Researcher: The binder covers a mostly helical surface of an HPt domain-containing protein, where hydrophobic side chains lie among charged and polar ones.

The target sequence, possibly one domain of the protein, is: MEHFDKIALIKRVKNNDSLLSKLIEIAKEDIPEDIKTLEIQFKNAEYSKMKETAHSIKGTGLNMSFDYLAEIALELEKINETEYNSIPELITSLKNEFALLLKEL

The starting nanobody is: EVQLVESGGGLVQTGGSLRLSCTASGSGLNVMFMGWYRQVPGTQYELVAGIFGGGDTIYEDSVKGRFTISRDNAKNTLYLQMNSLKPEDTGMYYCAGMYRGVGEPSWGQGTQVTVSS

Co-folded model of the target and the binder:
């Protein structure tokens, strides 16, 4: 599993460089906004909405081949009530993973 | 799951027009990108035109000014208006979508466009 599997993304966009560049640009804007939204939802105890936001981050990650980001988002999406005390750590992991991705994009 | 169904292909003479439609159904229809690809069998797929969730568009150079992509969000339908058609536009046209609710791009079955000289 790679942080960013660029080869997989190029294949998904059928080798179109313009589409690739636009998708990366959009992901750079959308992912940090979604993480911010998710964090606010957690602080407001809006766990159902938080999971919907996590689902969206996971979907973006999978489509962009950001596999580690998608894995963390999946954990947040599927988290059981008995594990809610681990949410802050998962949010931190999500932020850290996105920071690593930015260095490779 | 997202299903994409294309329609509107056919046989048309050079200089003619066609309008392709692609209707999306299923769950998880939060659009990142939708587009039209074309292929002559045995060749690579070419992106013809695309539209992003925010409304920005992209076009292949050879179709700029002749083709227009648009989307009706209420009907979950993507359109490609194709004007001033040339024989080189002949191919199978596929609708494709990238959705935040689905981890891989979705593809339609294709609609044939044939432009005669």

Modeller: Structures and outcomes here are computed rather than measured, with each effect reflecting how a model rates the predicted interface. Numbering runs sequentially along each chain and follows no antibody scheme.

Researcher: The first trial is R100→K, in the binder's CDR3. What happens?

Modeller: It scores about level with the start, which remains the working design. R100 forms a salt bridge with target D30 and a hydrogen bond to target T60. Lysine keeps the bridge and trades the hydrogen bond for a bridge to target D34, apparently an even exchange.

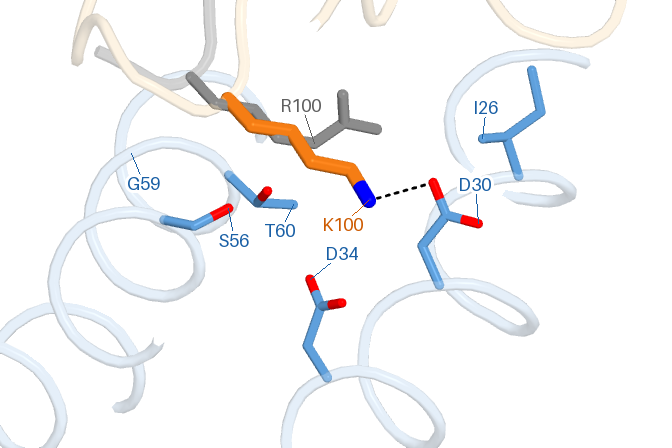
R100→K near target D30, D34 and T60, with the old side chain gray, the new one orange and target residues blue. Throughout, dashed lines are the polar contacts of just the one model drawn; the text goes by what most predictions agree on, which may be fewer bonds.

Researcher: What about F52→G, in CDR2?

Modeller: It is predicted to bind far worse. F52 lies against target L19, K22, L23 and I26, and glycine removes that whole side chain. The model cannot place this variant reliably, so lost hydrophobic packing is only an inferred cause.

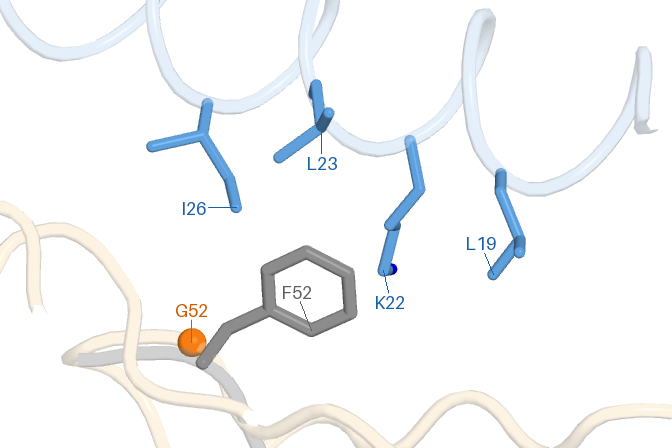
F52→G with target L19, K22, L23 and I26.

Researcher: Back in CDR3, how does R100→Y fare?

Modeller: It scores far below the working design. Tyrosine touches target D30 and hydrogen-bonds to it, but cannot form a salt bridge. Binder M32 also shifts from target N63 and M64 to L23, and binder G101 gains a backbone hydrogen bond to target H55. Since lysine is tolerated, the positive charge probably matters.

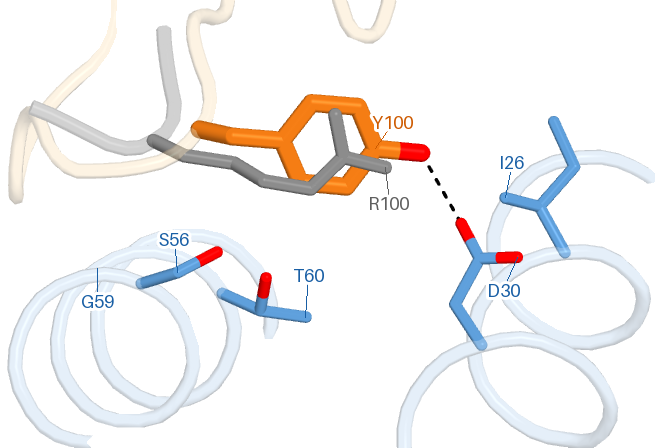
R100→Y with target D30, S56 and T60.

Researcher: And G103→T, in the same loop?

Modeller: It comes out behind in the prediction. Glycine only grazes target L62 and N63, and threonine adds just a brush with R12. Binder E104 gains a salt bridge to target R12 and binder M32 reaches L23, but M32 leaves target T60 and binder M98 leaves N63. The branched side chain may unsettle the loop.

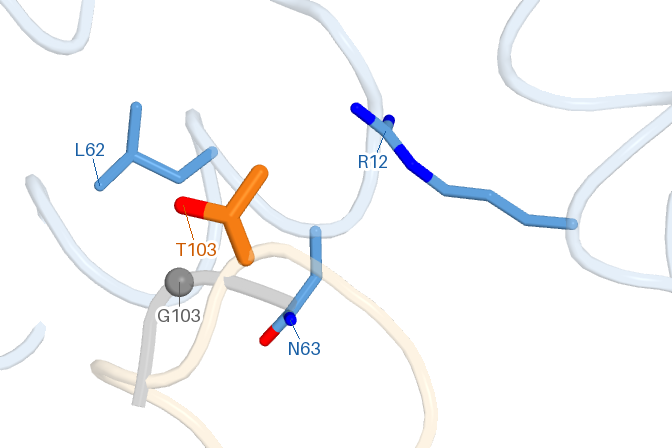
G103→T with target R12, L62 and N63.

Researcher: What does F33→L do in CDR1?

Modeller: The variant is far less likely to bind, by the model. F33 rests on target L19, while leucine yields no dependable pose to compare. Hydrophobicity alone seems insufficient, and the flat ring may matter.

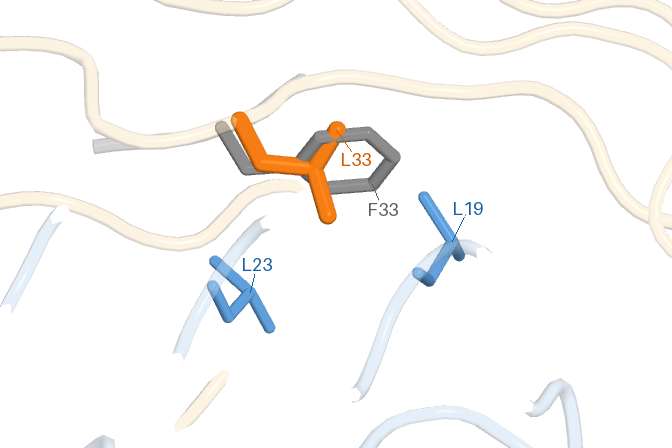
F33→L with target L19 and L23.

Researcher: The next substitution is P105→M, in CDR3.

Modeller: It is predicted to bind better and becomes the working design. Methionine lies against target R12, as proline does, and binder M98 now contacts R12 too. A longer side chain or a freer backbone may help the loop settle around that arginine.

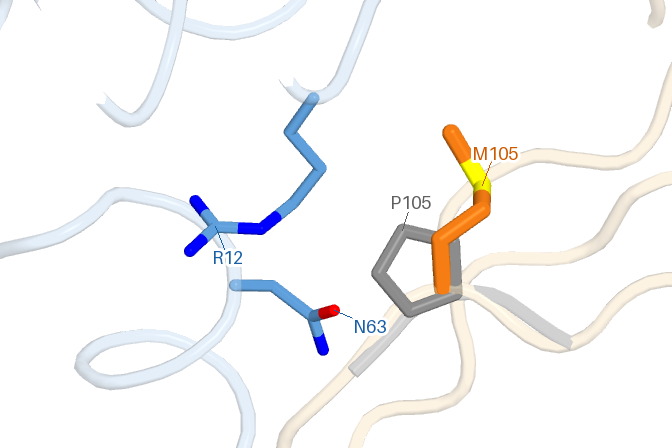
P105→M with target R12 and N63.

Researcher: On that background, what comes of M32→I in CDR1?

Modeller: It is predicted to weaken binding greatly. In the working design, M32 nestles against target L23, T60 and M64. Isoleucine only skims L23 and N63, and binder F52 loses its contact with L23. The shorter, branched chain probably lacks the reach.

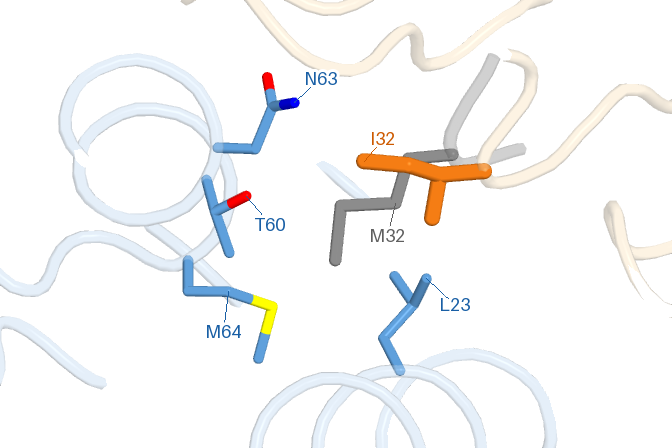
M32→I with target L23, T60, N63 and M64.

Researcher: How about F52→D in CDR2?

Modeller: It comes out far behind in the prediction. Aspartate still touches target K22 and I26 and adds a salt bridge to K22, but gives up L19 and L23. Binder M32 and F33 gain some packing, while binder Y37 loses target V13 and K14, and binder D56 stops lying against K22. A new charge pair apparently cannot replace the ring's hydrophobic cover.

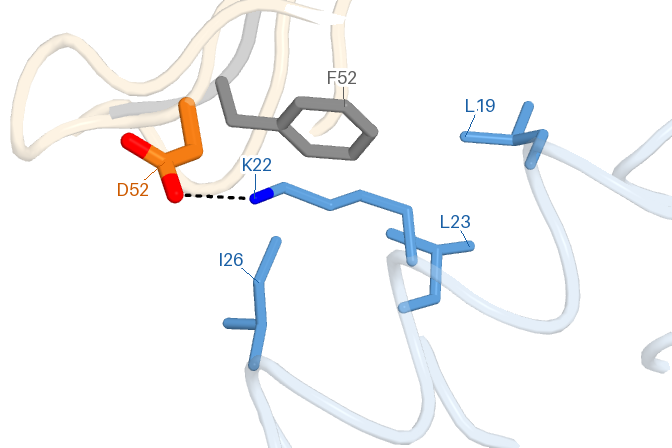
F52→D with target L19, K22, L23 and I26.

Researcher: What does R100→Y do now that the binder carries M105?

Modeller: It scores below the working design, plainly though less steeply than before. Arginine's salt bridge to target D30 and packing against S56 give way to a hydrogen bond with D30. Binder M32 and F52 also lose target M64 and L23, respectively. Again, charge looks important.

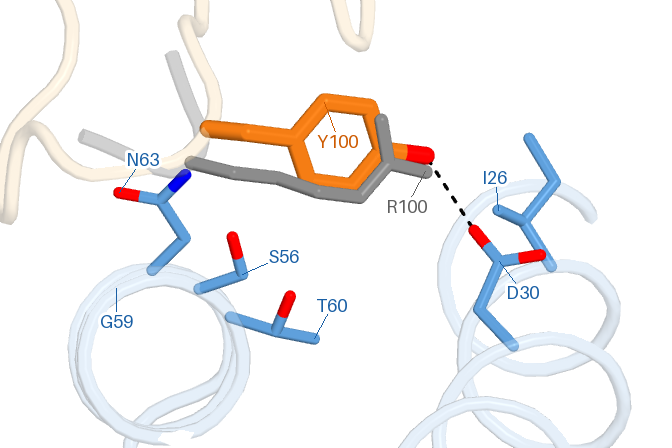
R100→Y with target D30, S56, T60 and N63.

Researcher: And D56→N, in CDR2?

Modeller: It is predicted to bind far worse. D56 lies against target K22 and forms a salt bridge with it, whereas asparagine holds no lasting contact. The two are similar in size, which points to the missing negative charge.

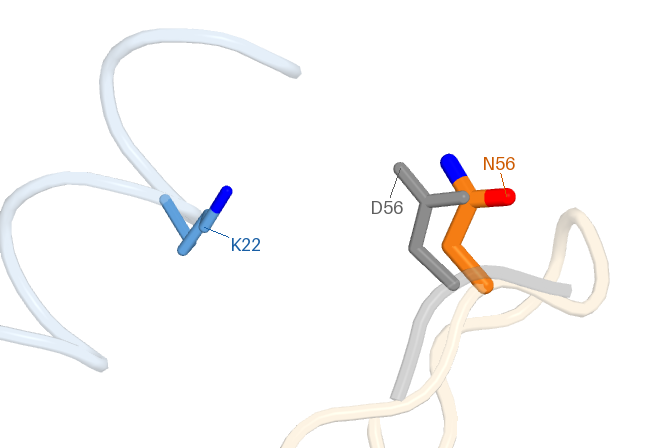
D56→N with target K22.

Researcher: What happens with M98→E, in CDR3?

Modeller: By the model, binding becomes far less likely. M98 fits against target R12, L23 and N63, and the glutamate variant has no trustworthy pose. Although R12 offers an opposite charge, burying a carboxylate beside L23 is probably costly.

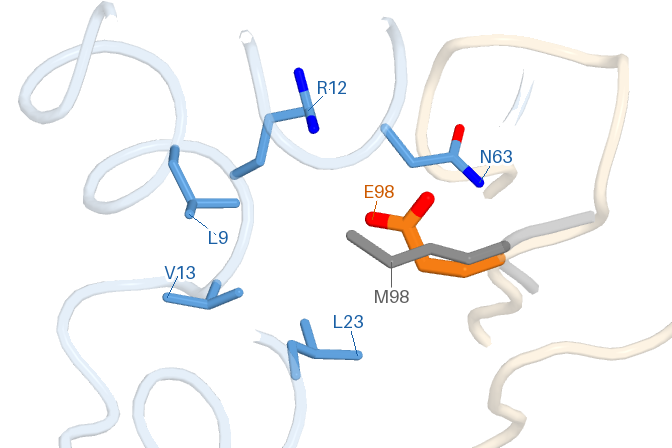
M98→E with target R12, L23 and N63.

Researcher: How does D56→E compare, in CDR2?

Modeller: The prediction is essentially unchanged, so the working design keeps D56. Glutamate preserves both the packing and the salt bridge with target K22. Taken with asparagine, this suggests that charge counts for more than length here.

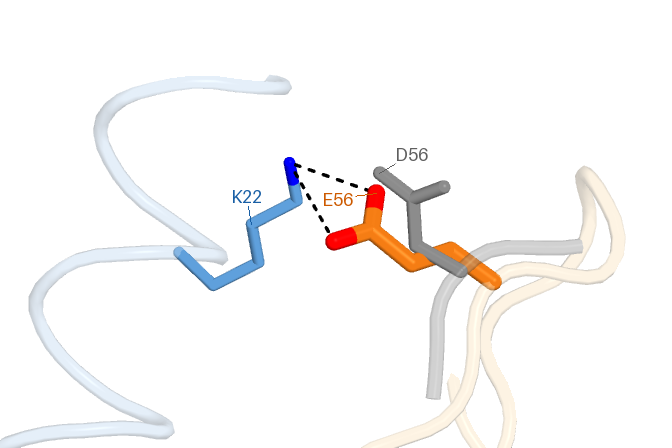
D56→E with target K22.

Researcher: And E104→D, in CDR3?

Modeller: This substitution is predicted to strengthen binding and joins the working design. E104 only brushes target N63, whereas aspartate forms a salt bridge with target R12. The shorter side chain seems to position the same charge more usefully.

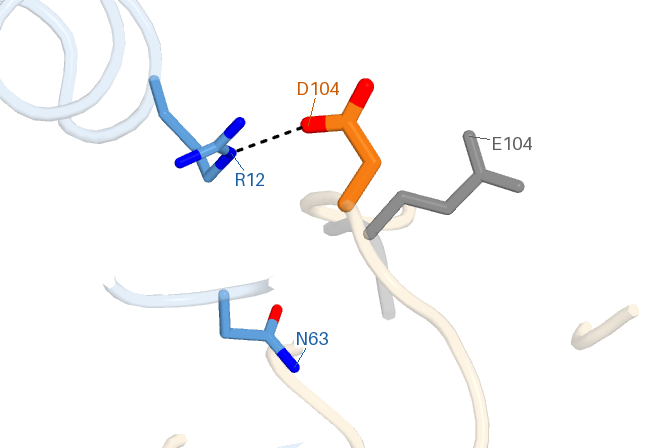
E104→D with target R12 and N63.

Researcher: With that in place, what about F33→Y in CDR1?

Modeller: It scores far below the working design. Either ring rests on target L19, so that contact does not explain the drop. Elsewhere, binder L47 loses L19, binder Y37 loses its hydrogen bond to the target V13 backbone, and binder M32 trades target N63 for L23. The added hydroxyl may disturb the surrounding fit.

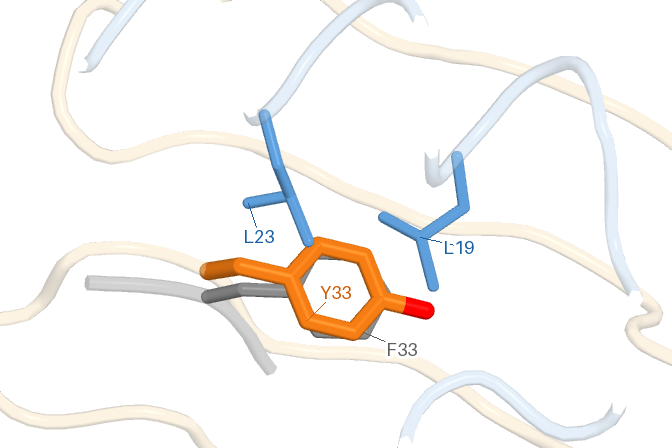
F33→Y with target L19 and L23.

Researcher: What does the trial of F52→K in CDR2 show?

Modeller: It is predicted to weaken binding sharply. Phenylalanine's contacts with target L19, K22, L23 and I26 give way to an uncertain pose. A positive charge would plausibly suit neither the hydrophobic residues nor K22.

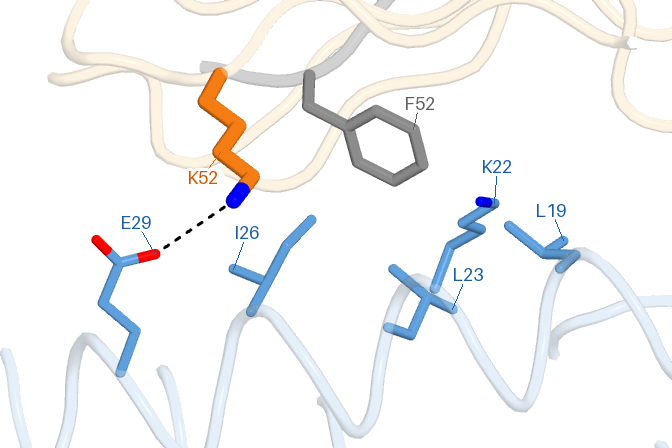
F52→K with target L19, K22, L23, I26 and E29.

Researcher: And I58→A, also in CDR2?

Modeller: It comes out behind in the prediction. I58 reaches target L19, while alanine makes no consistent contact, probably leaving that leucine less well covered.

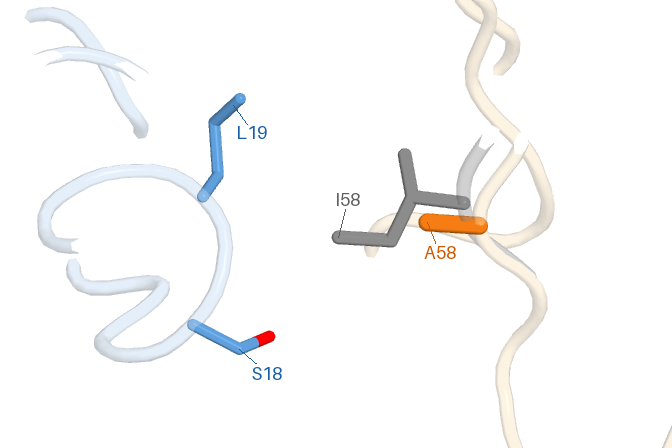
I58→A with target S18 and L19.

Researcher: Which design is best overall?

Modeller: The one carrying P105→M and E104→D. It scores far above the start, and its interface is predicted with confidence.

Its sequence is: EVQLVESGGGLVQTGGSLRLSCTASGSGLNVMFMGWYRQVPGTQYELVAGIFGGGDTIYEDSVKGRFTISRDNAKNTLYLQMNSLKPEDTGMYYCAGMYRGVGDMSWGQGTQVTVSS

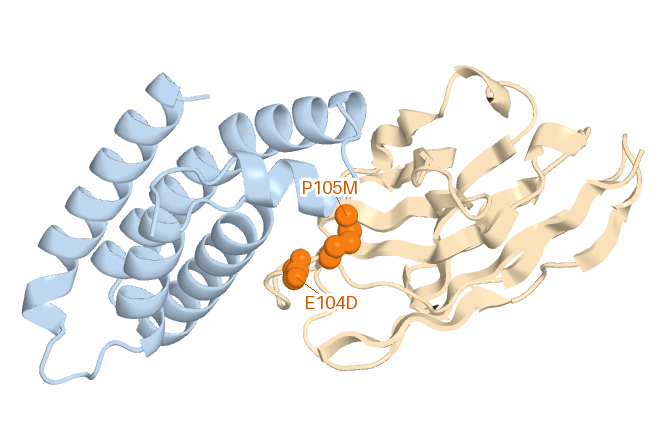
The whole final complex, with the target pale blue, the binder pale orange and the side chains of binder D104 and M105 as orange spheres.

Researcher: So what does this target want from a binder?

Modeller: The predictions favor hydrophobic cover over target L19, L23 and I26, supplied by binder F52, F33 and I58, with long, unbranched methionines at binder positions 32 and 98. They also favor matched charges: aspartate or glutamate at 56 for target K22, arginine or lysine at 100 for target D30, and aspartate at 104, beside methionine at 105, for target R12.

Binder Y99 and V102 make backbone hydrogen bonds to target N63, and the binder's framework residues Y37, Y45 and W107 surround target K14, though no trial tests these positions.

The predictions argue against neutralizing binder positions 56 or 100, putting charge at 52 or an acid at 98, cutting back 52 or 58, and placing branched side chains at 32 or 103. At 33, they favor keeping phenylalanine over even such close relatives as leucine and tyrosine.